# Fitting a nanobody to ribosomal protein uL29

The starting design is a 122-residue nanobody that rests its CDR1 and CDR3 loops against the helices of large ribosomal subunit protein uL29, from Candidatus Terrybacteria.

Target sequence: MNTGLIMDIGDIRGKGDKELLSDLHDQREALRSARFELAAGRKKNIRAIREIRQTIAKMLTVLAERHRSA

Starting nanobody: QVQLQESGGGLVQAGGSLRLSCAKSGRTSGINAMGWFRQAPGKEREFVAAIRLNGGSTNYADSVKGRFTILRDKGMNTAYLQMNSLEPEDTAVYYCAASVLNSLRADSFVFWGQGTQVTVSS

Modelled complex:
Amino acid sequence: MNTGLIMDIGDIRGKGDKELLSDLHDQREALRSARFELAAGRKKNIRAIREIRQTIAKMLTVLAERHRSA
Amino acid sequence: QVQLQESGGGLVQAGGSLRLSCAKSGRTSGINAMGWFRQAPGKEREFVAAIRLNGGSTNYADSVKGRFTILRDKGMNTAYLQMNSLEPEDTAVYYCAASVLNSLRADSFVFWGQGTQVTVSS
Repeated sequence: MNTGLIMDIGDIRGKGDKELLSDLHDQREALRSARFELAAGRKKNIRAIREIRQTIAKMLTVLAERHRSA
Repeated sequence: QVQLQESGGGLVQAGGSLRLSCAKSGRTSGINAMGWFRQAPGKEREFVAAIRLNGGSTNYADSVKGRFTILRDKGMNTAYLQMNSLEPEDTAVYYCAASVLNSLRADSFVFWGQGTQVTVSS
């Protein structure tokens, strides 16, 4: 069970918009770095790439919900 | 992006101690874990220790358990590696690393410092 590896959507909903946008940027920077390392032959981070992508998707979902309810 | 700066490396005799420091700066709000890796000449970089910035959970490589302790300050901007009972086999460049994930697995760390040399003489 790996539930502690991916930020829960409830934790994401607890963040304000400004914090969430800043964290989303950091997640995107981490994804870029991880993909660069994978392309350079550091093959053991595929799981981390998947987890970062999942975190980004959750953050985007929460941001989209907030714009609709406004 | 986050910037990581190591300090505290140097030359020490076997059995001695050193404390490494790593300060994060720049964009730090999304960083959830910090860790240490090391690379000896001719070897691959290996995991040493990691700490979750929230809650302080830790993970250690078996080769350093009981000798090394990873710590963080209250501001969560600095991680430390207290290295006791140093052996010549601990000689390596030590790298600070950071992660945006809650995981403390070695493969979760994707941001790296420039490294600090630790040399343990016999």

Residues are numbered sequentially along each chain, without an antibody numbering scheme. All structures here are computed models, and every binding outcome is a prediction drawn from them.

In CDR1, Arg27, Ser29 and Gly30 make hydrogen bonds around the target's Ser22 and Asp26. In CDR3, Val100, Leu101, Val110 and Phe111 cover a patch that includes the target's Ala30, Ala34, Ala48 and Ile52, while Arg105 forms a salt bridge with its Glu51. Each step mutates the best design so far.

## CDR1 and the core of CDR3

What happens with Gly30Leu? The variant scores below the start. Leucine meets the target's Asp23, Asp26 and Gln27, but glycine's backbone hydrogen bond to Asp26 disappears. A greasy side chain seems a poor trade on such a polar surface.

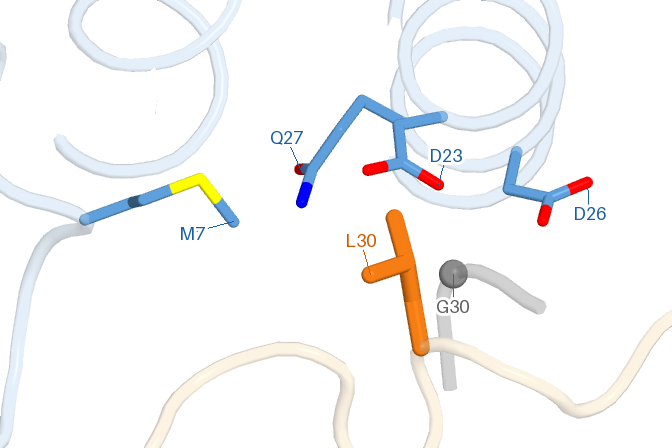
Gly30Leu, with the old residue in gray, the new in orange, and the target's Met7, Asp23, Asp26 and Gln27 in blue. In every panel, a dashed line is a polar contact in that particular model; the text goes by what most predictions agree on, which may be fewer bonds.

How do Ala33Val, Asn102Leu and Phe109Gly fare together? They score far below the start, with no reliable binding pose. Of the original residues, only Asn102 even grazes the target, at Leu5 and Met7, so lost contacts hardly explain the drop.

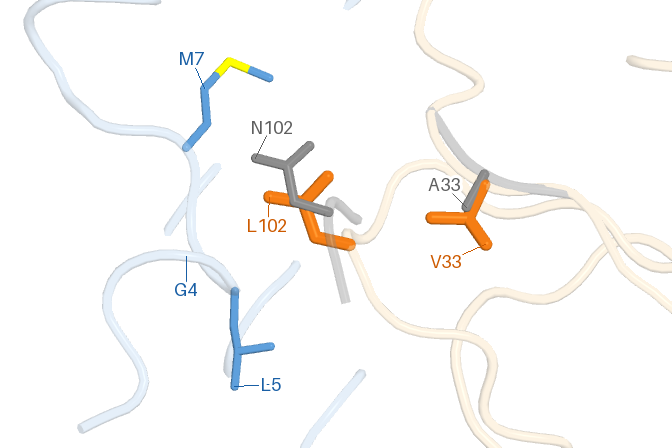
Asn102Leu and Ala33Val, overlaid on the earlier pose near the target's Gly4, Leu5 and Met7.

Does Asn32Leu make a difference? The modelled interaction stays about the same. Leucine only brushes the target's Met7, as asparagine does, and the binder's Ser29 loses its hydrogen bond to the target's Asp26.

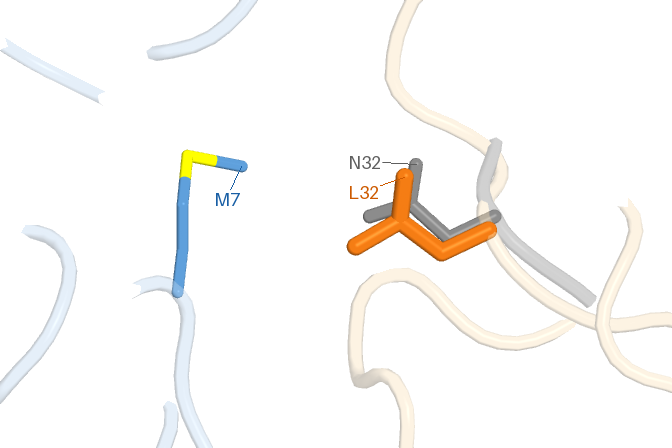
Asn32Leu beside the target's Met7.

What about Leu101Phe? The modelled interaction gets far weaker. Leucine nestles against the target's Ala48, Glu51 and Ile52, whereas the phenylalanine variant cannot be placed with confidence. The site may be too tight for a rigid ring.

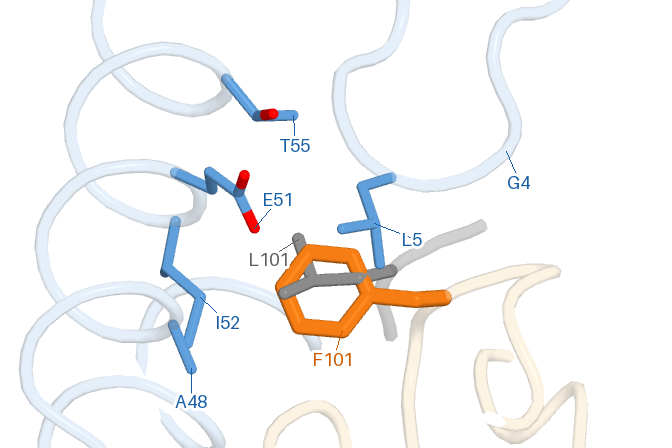
Leu101Phe near the target's Ala48, Glu51, Ile52 and Thr55.

## CDR2 and the flanking loops

What comes of Ala33Val, Asn54Lys and Ser57Gly? The variant scores level with the start. None of these positions holds a lasting contact with the target, before or after.

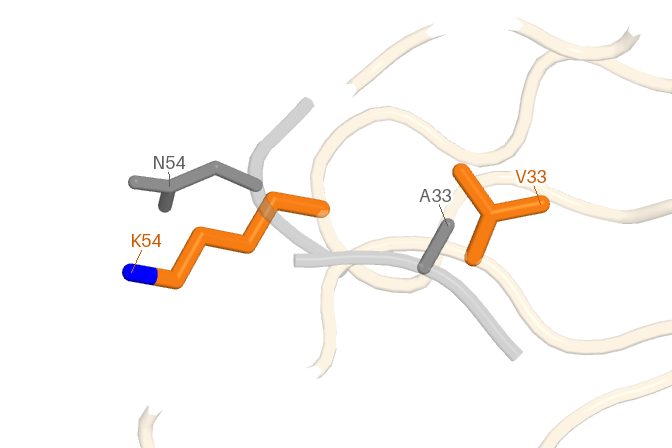
Ala33Val and Asn54Lys, with no target residue close enough to draw.

Does Thr28Asp shift anything? The prediction hardly moves. Threonine has no stable contact, and aspartate only skims the target's Asp26, a like charge with little to offer it. The starting design remains the best so far.

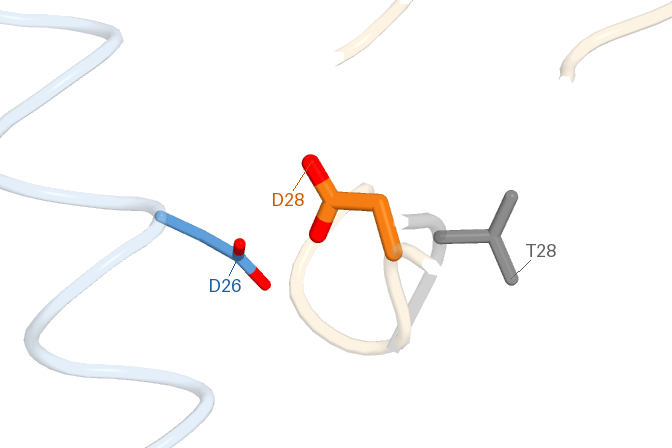
Thr28Asp next to the target's Asp26.

How does Arg27His compare? It scores above the start and is carried forward. Arginine's salt bridge with the target's Asp26 goes, as does its hydrogen bond to His25. Histidine instead hydrogen-bonds to the target's Ser22 and Asp26 and lies against both, as well as His25. A compact polar ring may fit this helix face better than a long, flexible chain.

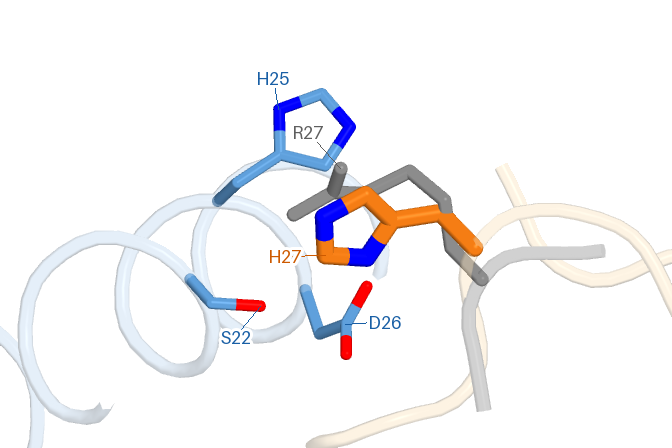
Arg27His with the target's Ser22, His25 and Asp26.

What does Phe109Asn do? It falls far below the His27 design, leaving the pose uncertain. Phenylalanine makes only glancing contact with the target's Glu37, too little to explain this. Its ring may support the binder's own loop, which would also fit the earlier result involving Phe109Gly.

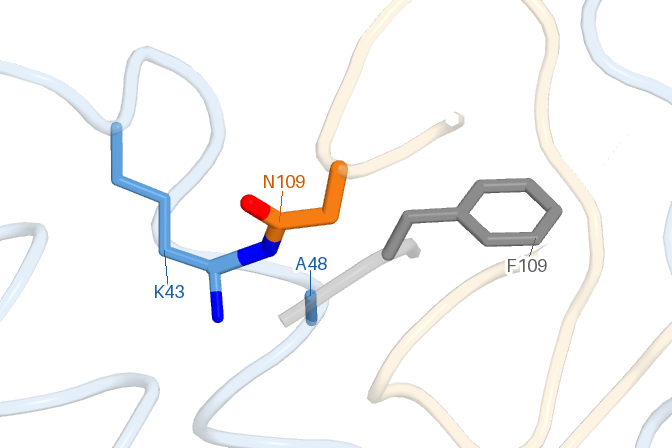
Phe109Asn with the target's Lys43 and Ala48.

And Ser29Arg, Ile31Ala and Arg105Leu together? The modelled interaction is far weaker, and no dependable pose emerges. The mutations remove a serine that hydrogen-bonds to the target's Ser22, Asp23 and Asp26, an isoleucine that grazes Asp26, and the arginine paired with Glu51. Their effects cannot be separated.

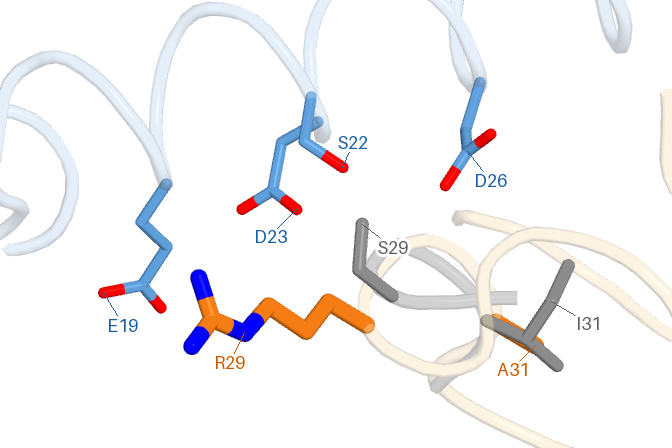
Ser29Arg and Ile31Ala near the target's Glu19, Ser22, Asp23 and Asp26.

## The alanine patch and the target's N-terminal loop

How does Val110Leu fare? It scores below the best design so far. Leucine keeps valine's contacts with the target's Ala30 and Ala34 but loses the backbone hydrogen bond to Ser33, a residue the binder's Phe111 also lets go of. The added bulk finds no new partner.

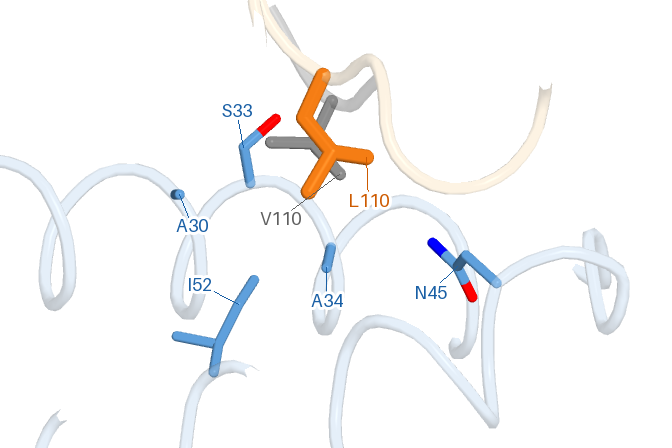
Val110Leu among the target's Ala30, Ser33, Ala34, Asn45 and Ile52.

What of Ile31Met, Asn102His and Val110Phe? The modelled interaction gets stronger, and all three are kept. Where valine covers the target's Ala30 and Ala34, phenylalanine also rests against Ser33, Glu37, Ala48 and Ile52, bridging the helices, though without valine's backbone hydrogen bond. Met31 settles against the target's Asp26, which isoleucine only grazes.

Asn102's faint contacts give way to His102 lying along the target's Leu5 and Ile6, and both His102 and the binder's Ser103 form backbone-to-backbone hydrogen bonds with that Leu5. Meanwhile, the binder's Gly30 moves its hydrogen bond from the target's Asp26 to Asp23. Any of the mutations could be contributing to the gain.

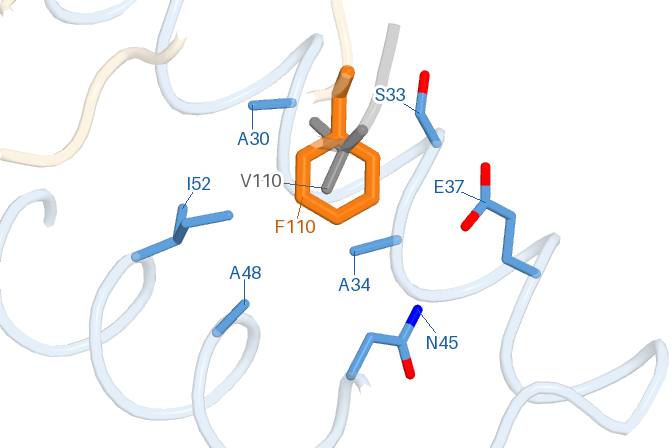
Val110Phe with the target's Ala30, Ser33, Ala34, Glu37, Ala48 and Ile52.

What does Asn32Leu do in this setting? It scores above the best design so far and is carried forward. Leucine now makes real hydrophobic contact with the target's Met7, which asparagine only brushes. The same mutation was neutral earlier, so the intervening changes may have brought these side chains together.

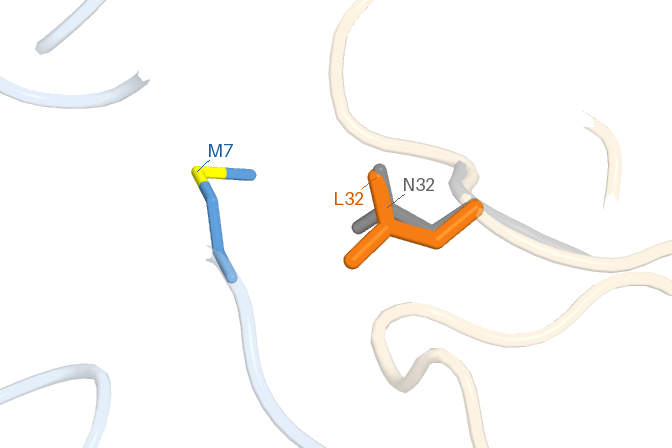
Asn32Leu and the target's Met7.

## The charged edge and its neighbors

What follows from Arg105Thr? The modelled interaction weakens. Arginine lies along the target's Arg47 and forms a salt bridge with Glu51, while the short, neutral threonine keeps neither contact. That pairing appears to outweigh any repulsion between the arginines.

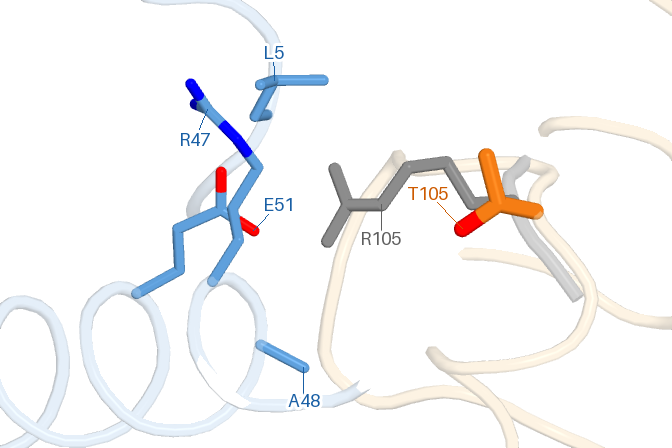
Arg105Thr near the target's Leu5, Arg47, Ala48 and Glu51.

Does Ser103Ala matter? It scores about even, so serine stays. In the current model, serine only skims the target's Leu5 and Glu51. Alanine touches that Leu5 and bonds to it backbone to backbone, but the binder's His27 loses a hydrogen bond to the target's Asp23. The serine hydroxyl seems dispensable.

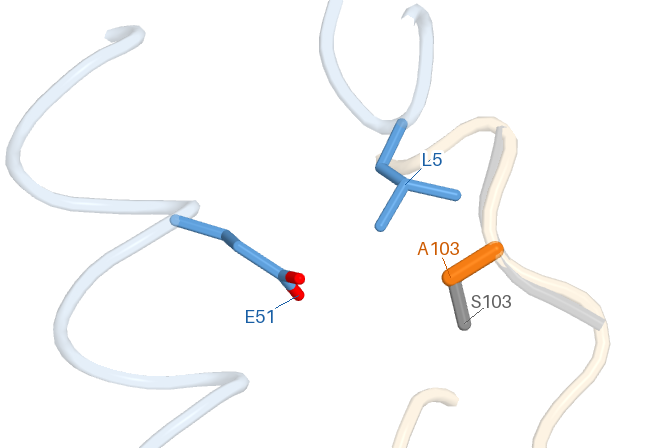
Ser103Ala with the target's Leu5 and Glu51.

How do Ser29Glu, Ser108Met and Phe110Leu combine? They score far below the best design so far, without a trustworthy pose. Glutamate puts a negative charge where serine hydrogen-bonds to the target's acidic Glu19 and Asp23, and leucine replaces the ring that spans the helices. Either could hurt, and so might methionine, although Ser108 scarcely reaches the target's Ala48.

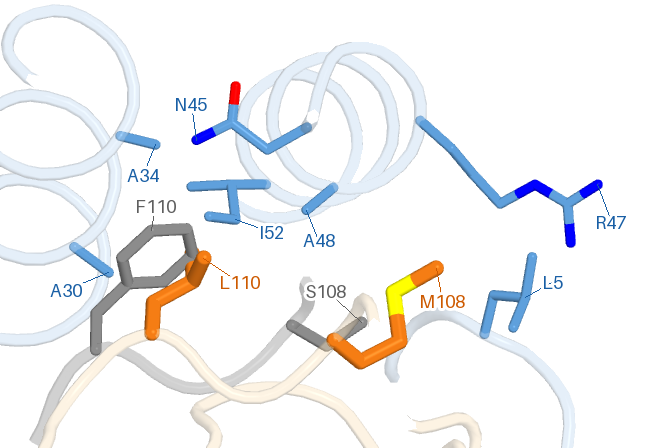
Phe110Leu and Ser108Met near the target's Ala30, Ala34, Arg47, Ala48 and Ile52.

What about Arg105Phe? The result is a weaker modelled interaction. The ring finds the target's Thr3 but gives up Arg47 and the Glu51 salt bridge. Together with the threonine result, this suggests that size cannot stand in for charge here.

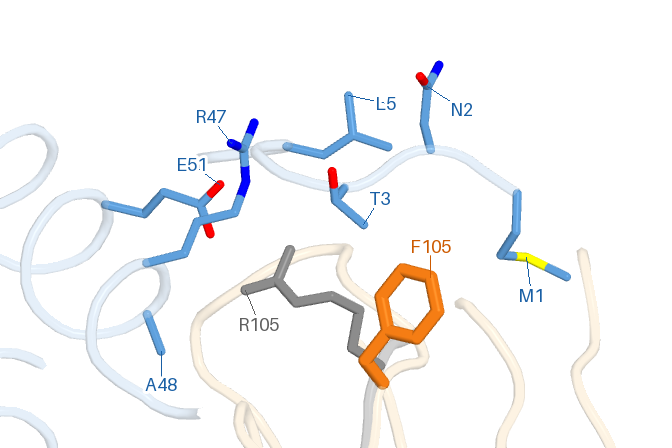
Arg105Phe with the target's Thr3, Leu5, Arg47 and Glu51.

Where do His27Arg, Arg52Lys and Arg105Ile lead? The variant scores far below the best design so far. Arg27 still touches the target's Ser22 but lacks histidine's hydrogen bond to Asp23. Lys52 loses arginine's faint contact with the target's Gly4 and Leu5, and Ile105 has no stable partner. The drop fits the single mutations at positions 27 and 105, though it cannot be pinned on either.

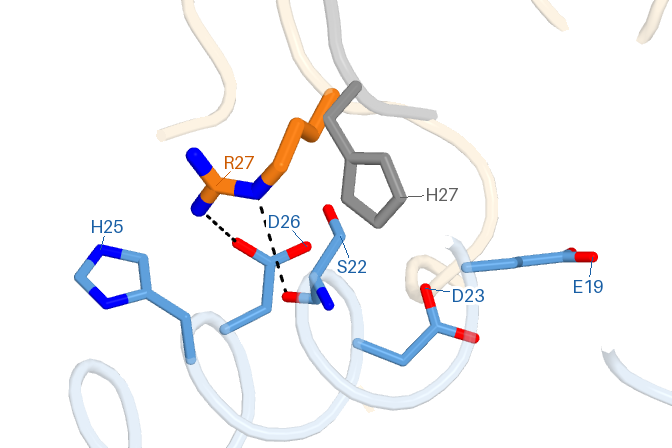
His27Arg with the target's Glu19, Ser22, Asp23, His25 and Asp26.

What happens with Ser29Thr, Val100Ala and Arg105Gly? The modelled interaction becomes far weaker, and the pose is unreliable. Alanine trims a valine that sits against the target's Asp26, Gln27 and Ala30, glycine removes the salt bridge to Glu51, and threonine adds a methyl beside Glu19 and Asp23. No single cause is isolated.

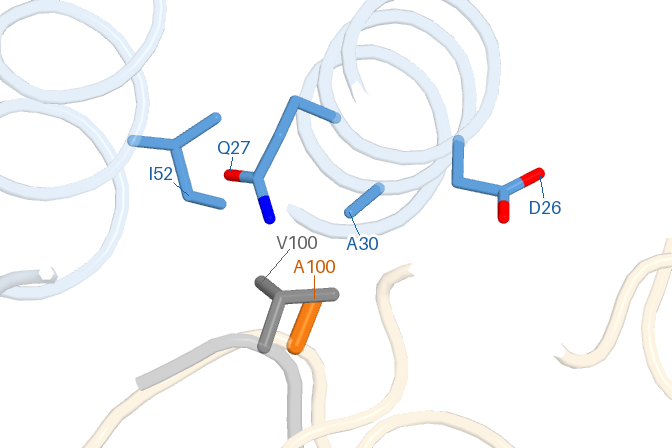
Val100Ala near the target's Asp26, Gln27, Ala30 and Ile52.

## What uL29 wants from a binder

The best design overall carries Arg27His, Ile31Met, Asn32Leu, Asn102His and Val110Phe. It scores far above the start, with a confidently predicted interface.

Final nanobody: QVQLQESGGGLVQAGGSLRLSCAKSGHTSGMLAMGWFRQAPGKEREFVAAIRLNGGSTNYADSVKGRFTILRDKGMNTAYLQMNSLEPEDTAVYYCAASVLHSLRADSFFFWGQGTQVTVSS

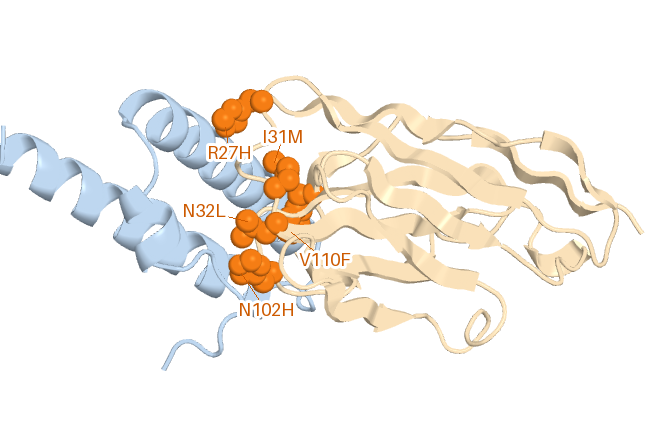
The whole final complex, with the target in pale blue, the binder in pale orange and the side chains that differ from the start as orange spheres.

Against the target's acidic stretch from Glu19 to Asp26, the predictions favor compact hydrogen-bonding residues in CDR1: histidine at binder position 27 and glycine at 30, with Ser29 retained between them. Leucine at 32 helps once it can reach the target's Met7.

Across the target's Ala30, Ala34, Ala48 and Ile52, they favor a hydrophobic CDR3 made of Val100, Leu101, Phe110 and Phe111, with His102 pairing its backbone with the target's Leu5. Phe110, His102 and Met31 are supported as a group. At the edge, the binder's Arg105 supplies the long, positive side chain that suits the target's Glu51.

The changes to avoid, according to the predictions, are leucine at binder position 30 or 110, phenylalanine at 101, a neutral residue at 105, and a small replacement for Phe109, even though that ring hardly meets the target.